Mutating a nanobody against a Sphingobacterium universal stress protein

The target, a universal stress protein family member from Sphingobacterium: MAKATRVLIPSDFTIDSLFFVIESIEQSKAEQLDVILVYGNRSSTSISELLGITLEDQLHDLQSEDFLKACQMICHRYESRKLTIYADILGADNPNYLQHYLKGARIDEVKIPADYQFEKRTRHFFDVAQALLHLKSRAKHIPIVERAGISKTGSNVLADLFFNKKWYVNY

The starting nanobody, numbered sequentially rather than by an antibody scheme: EVQLVESGGGLVQAGESLRLSCAASGSTSFIHVSGWYRQPPGKQREGVAAINFNDETGYAESVKGRFAISKANAKNTVYLQMNSLRPEDTAVYYCKVVAFSREYWGQGTQVTVSS

Predicted structure:
């Protein structure tokens, strides 16, 4: 049965944040892997925005061309794992919302980068990692794992991936 | 990954009611917003009604008080109850859902209201 393991990782959608994604892939034993990157941005409750708001436009604005290219290169590097990287925006930080998201998106595990300072890129930003850590005692069905001190290994792989390929030696 | 199946359209007389349904498959997704849009003959597509995860709703002014959006979470289905239908409600009605911050659209269902 070739079902992908679905891993959720809090993200600010920056290239620097991808070191933890690479490290998480390297540590995983799953034969097929889906990585769901999530950014926290509290939603407006305006009814007019419900009719016209598009989370797709928000997601597009947060994902630079270079970030998207980096994600594509990571997927190519791990092609044998059938890696897919998804991105999403979470609209609330309360425990009930987060638990429903984890269930609805069929998340198998949550991996959180320790000692990483997420870039605040929107007015209503919230720290998804802290919200998930607060949930940890309630989320008994889904492991929430915080990883400390792994940025150096992921940074080395990221640097090798980017500096040895002509397109991202962009000057 | 998200597929939408719309039903419930048809031909009705002015003043009558119809109920549209939109079932979403691909249960690996969290649905942030569901909604209905319509495209009247020779006009641009316009928003009709939307409902979010928290059951907050929004309506176009032309349908307030006549249309009601609702959802059945257990079935991943969104409904549009259309009451007191008028000939100007004639349109192709489209279901939309937002999952993974991406929009997914149904193929549309025709609603025709004769005078």

All structures and binding effects here are computed from modelled interfaces, not measured.

Does E56L/G58S/V98T make this binder stickier to the target? No, it is predicted to be far less sticky. In CDR2, the binder's E56 rests against target T45, and G58 grazes target I47 and L50. In CDR3, V98 lies on target L55. The mutant has no reliable pose, so we cannot tell which change matters. The starting design remains the incumbent.

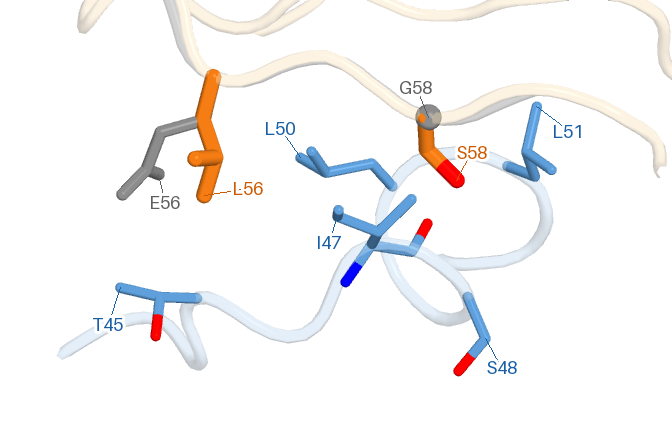
G58S and E56L laid onto the earlier pose near target T45, I47 and L50, with old side chains gray, new ones orange and target residues blue. The close-ups each come from a single predicted structure, whose polar contacts are dashed; a bond that most other predictions lack is treated as absent in the text.

Would you expect F30M/A50F/E103Y to destabilise the complex? Yes, it is likely much less stable, and no clear pose emerges. The binder's F30, in CDR1, sits against Y97, H100, Y101 and G104 of a target helix, an aromatic patch that methionine may fit less well. But the mutant also puts a bulky ring where A50 meets target L50 and L51, and replaces E103 beside target T54. We discard it.

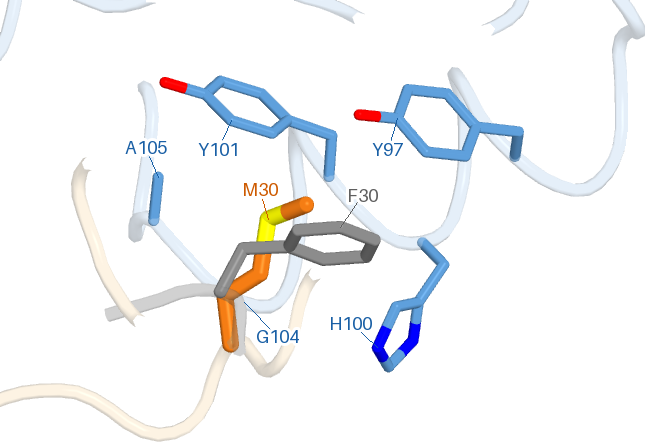
F30M beside target Y97, H100 and Y101.

Suppose T28V/F30L/Y59D were introduced. What would happen to binding? It would probably weaken sharply, with no dependable pose. The binder's T28 only brushes target G104 and A105, and Y59 only brushes target I47 and L51. Losing the well-seated F30 ring is therefore the natural suspect, though burying an aspartate near those greasy residues could also hurt.

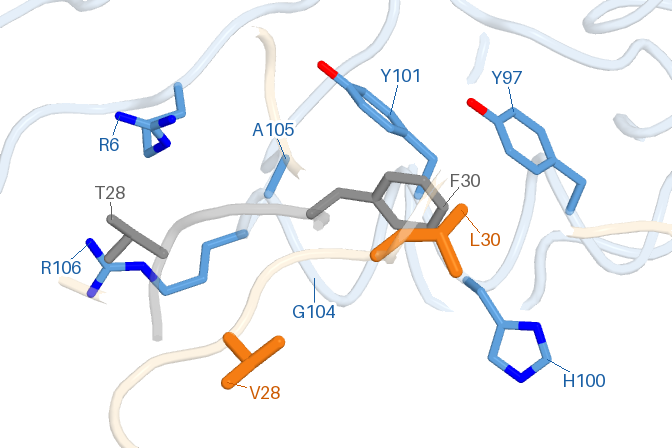
F30L and T28V near target Y97, Y101, G104 and A105.

Does S101G make the binder stickier? No, it is predicted to be about equally sticky. This CDR3 serine touches target L55 and L59 and hydrogen-bonds with target E56, D88 and I89. Glycine keeps only a backbone bond to D88. The contacts do not explain why so much can go at so little cost. The incumbent stays.

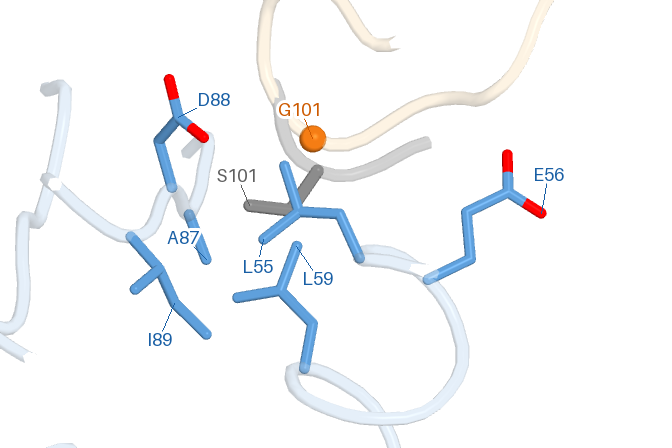
S101G near target L55, E56, D88 and I89.

Would you expect S29D/F30L to destabilise the complex? Yes, a large loss of stability is predicted, and the pose becomes uncertain. The binder's S29 bonds to target G104 backbone to backbone, which aspartate could in principle also do. Suspicion again falls on F30, although the added charge is not cleared.

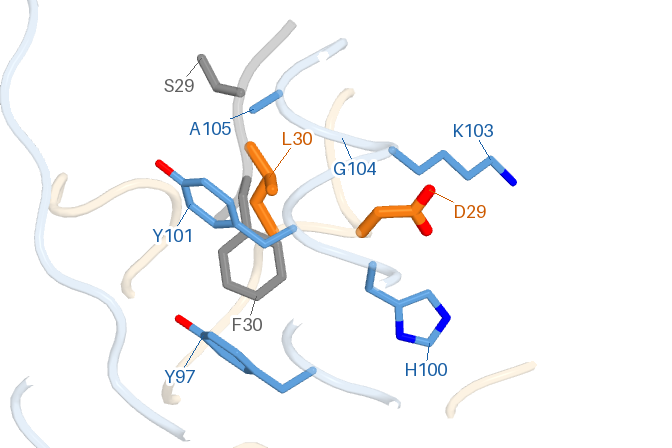
F30L and S29D near target Y97, Y101, K103 and G104.

What would happen to binding with S27R/H32Q/S101G? It would likely improve, and this mutant becomes the incumbent. In CDR1, H32 lay against target L55 and Y101 and bonded to target D88; glutamine instead bonds to the backbone of target I89. A strand's backbone can be a good partner for such an amide. R27, whose serine predecessor had no steady contact, approaches target R6, hardly an attractive pairing. G101 keeps its backbone bond to target D88, while the binder's F100 moves from target I36 and Y86 to Y101 and G104. Since S101G alone changed little, the gain presumably needs at least one CDR1 mutation.

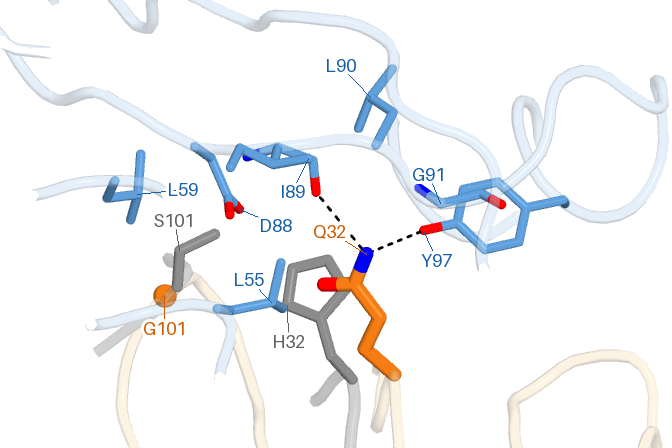
H32Q and S101G near target L55, D88 and I89.

Does N54S/E56T make the incumbent stickier? No, it is predicted to be less sticky. In CDR2, threonine still rests on target T45 as glutamate did, but serine loses the hydrogen bond that N54 made to target N94. The shorter side chain probably cannot reach, though the paired change prevents a firm verdict. The incumbent holds.

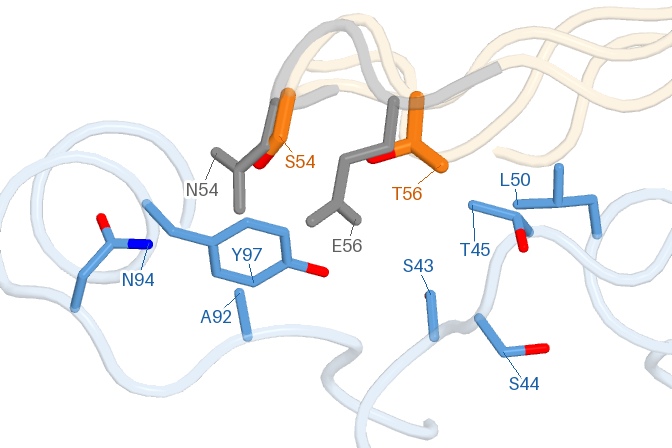
E56T and N54S near target T45 and N94.

Would you expect R27T/F30L/K96T to destabilise the complex? Yes, it is likely destabilised severely, leaving no trustworthy pose. Removing R27 should, if anything, ease repulsion from target R6, and the binder's K96 only skims target L51 and T54. That points once more to the F30 ring and its seat on the target's aromatic patch.

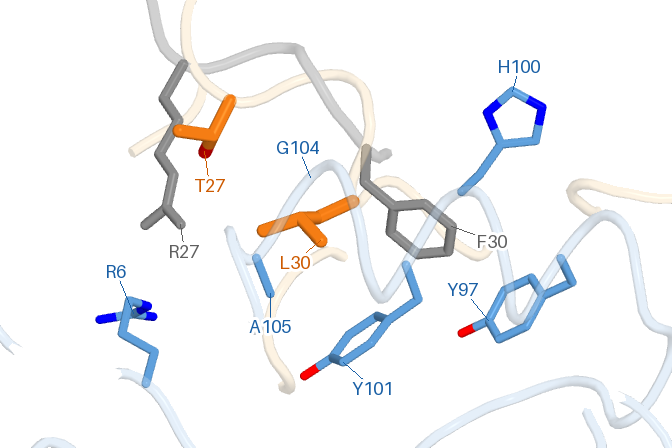
F30L and R27T near target R6, Y97, H100 and Y101.

Suppose we introduce F30L/G58L/V98I. How would binding respond? It would probably become far weaker, again without a settled pose. Isoleucine is a modest change from V98 against target L55. But besides losing the F30 ring, the binder gains a leucine where G58 passes close to target T45, I47 and L50, and there may be no room.

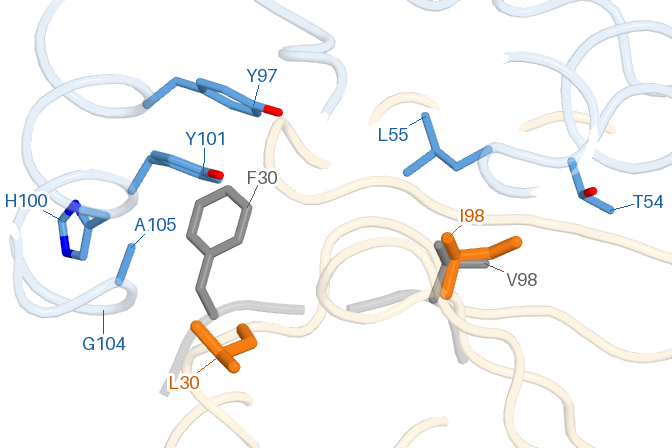
F30L and V98I laid onto the earlier pose near target L55, Y97 and Y101.

Does F30I/Q32N make the binder stickier? No, the prediction is far less sticky, with no convincing pose. Branched isoleucine cannot offer a flat face to target Y97, H100 and Y101, and asparagine may be too short to keep Q32's bond to the backbone of target I89. Either could account for the loss.

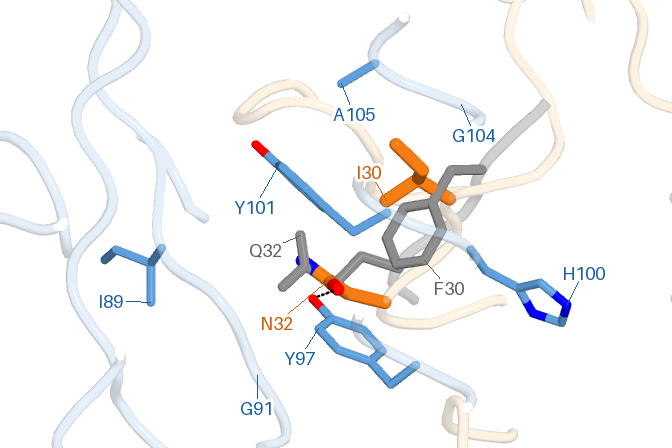
Q32N and F30I near target I89, Y97 and Y101.

Would you expect S29N to destabilise the complex? No, stability likely stays the same. In the incumbent, S29 makes only glancing contact with target G104. Asparagine settles against that residue and bonds to its backbone, but a bond that probably competes with water need not bring a net gain. We keep serine.

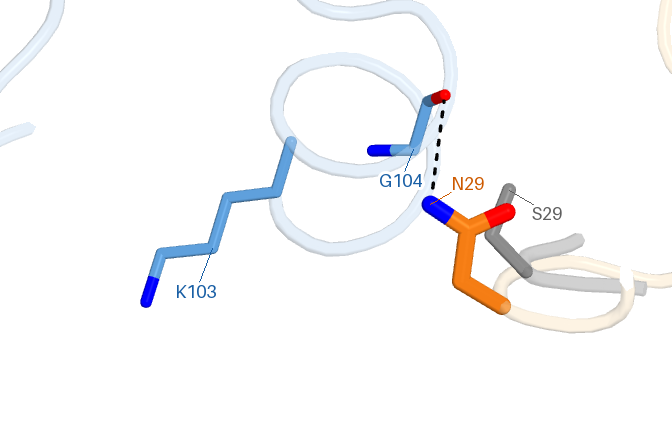
S29N beside target K103 and G104.

What if Y59W/K96Q were introduced? Binding would likely improve, giving a new incumbent. The binder's Y59 grazed target I47, while tryptophan grazes target S48 and L51. Glutamine at 96 stays lightly against target T54 and leaves L51. Elsewhere, the binder's E103 now presses against target E56, and its framework Y37 loses a bond to the backbone of target L51. A larger ring or the removal of a charge may help, but these faint contacts do not explain the gain.

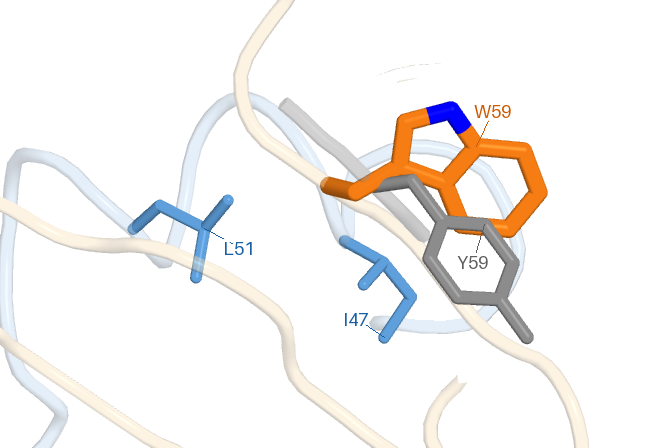
Y59W near target I47 and L51.

Does G58L/F100I/G101R make the binder stickier? No, it is predicted to be much less sticky, and no pose is reliable. The binder's G58 lies close to target I47, S48 and L51, and G101 bonds through its backbone to target D88. Arginine might seem a natural partner for that aspartate, but large side chains could crowd either site. F100 also loses its ring against target Y101, G104 and A105. The incumbent is unchanged.

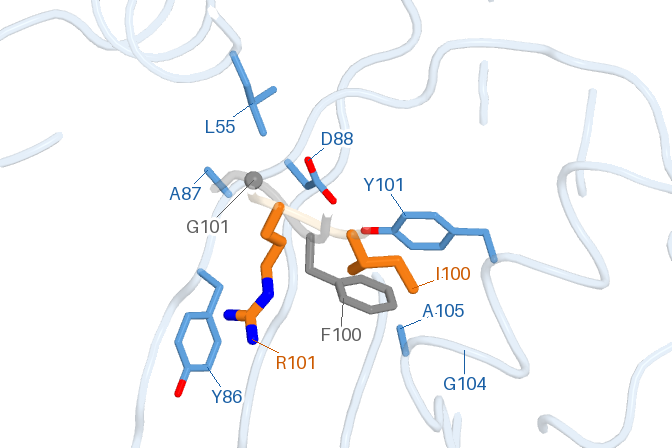
F100I and G101R near target D88, Y101 and G104.

Would you expect E103D to destabilise the complex? No, the complex is likely stabilised, and we carry this mutation forward. The CDR3 glutamate hydrogen-bonded to target T54 and lay against T54 and E56. Aspartate, one carbon shorter, nestles against target T54 and L55 and bonds to the backbone of L55 and E56. These residues begin a helix, where free backbone NH groups welcome a carboxylate, which may outweigh the lingering repulsion from target E56. The binder's framework Y37 and W105 also close onto target T54, although S29 loses a bond to target G104 and F100 leaves target Y101.

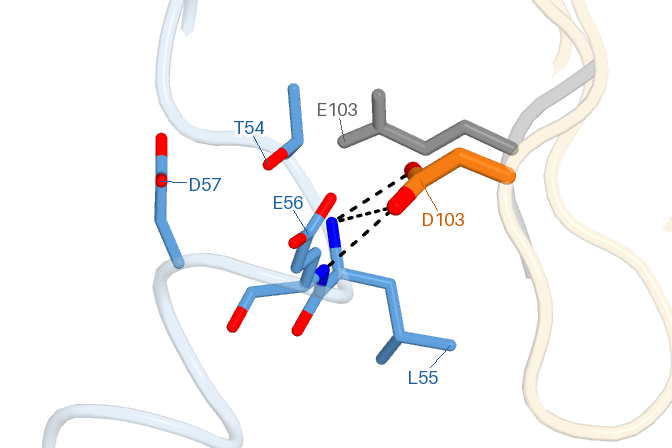
E103D beside target T54, L55 and E56.

Suppose V98W/F100N/R102L were introduced into CDR3. What would happen to binding? It would probably weaken, so the incumbent stands. Tryptophan extends valine's contact with target L55 to E56 and L59 and bonds to target D88. Yet N100 keeps only target A105, losing G104, and L102 gives up arginine's slight touch on target L55. The binder's R27 also leaves target R6 and G104, and Y37 leaves target T54. Perhaps the bulk at 98 shifts the binder, or the F100 ring is missed.

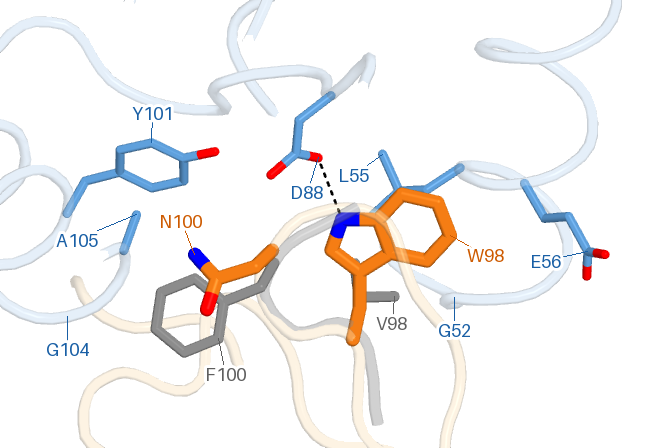
V98W and F100N near target L55, D88, G104 and A105.

The best design overall carries S27R/H32Q/Y59W/K96Q/S101G/E103D and is predicted to bind far better than the start: EVQLVESGGGLVQAGESLRLSCAASGRTSFIQVSGWYRQPPGKQREGVAAINFNDETGWAESVKGRFAISKANAKNTVYLQMNSLRPEDTAVYYCQVVAFGRDYWGQGTQVTVSS

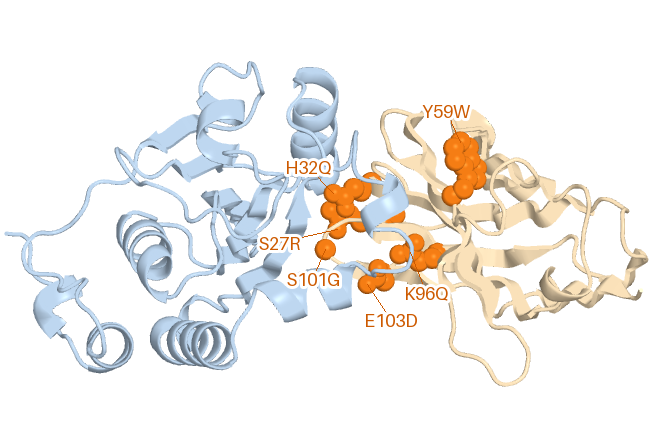
The final complex, with the target pale blue, the binder pale orange and side chains that differ from the start as orange spheres.

So what does this target want? The predictions favor aromatic rings against its Y97, H100 and Y101 helix, supplied by the binder's F30 and F53, with F100 further along at G104 and A105. Every mutant lacking F30 fares far worse, although it is never changed alone. They also favor polar groups of the right reach: Q32 for the backbone of target I89, N54 for target N94 and, best supported, D103 for the backbone of target L55 and E56. Around these, the favored binder keeps V98 on target L55, Y37 and W105 on target T54, and W59 bonded through its backbone to target S48.

The predictions lean against aliphatic replacements for F30, against giving up G58 or the F100 ring, and against a large residue at 101, where serine or glycine suffices. Each of those cautions rests on combined mutations.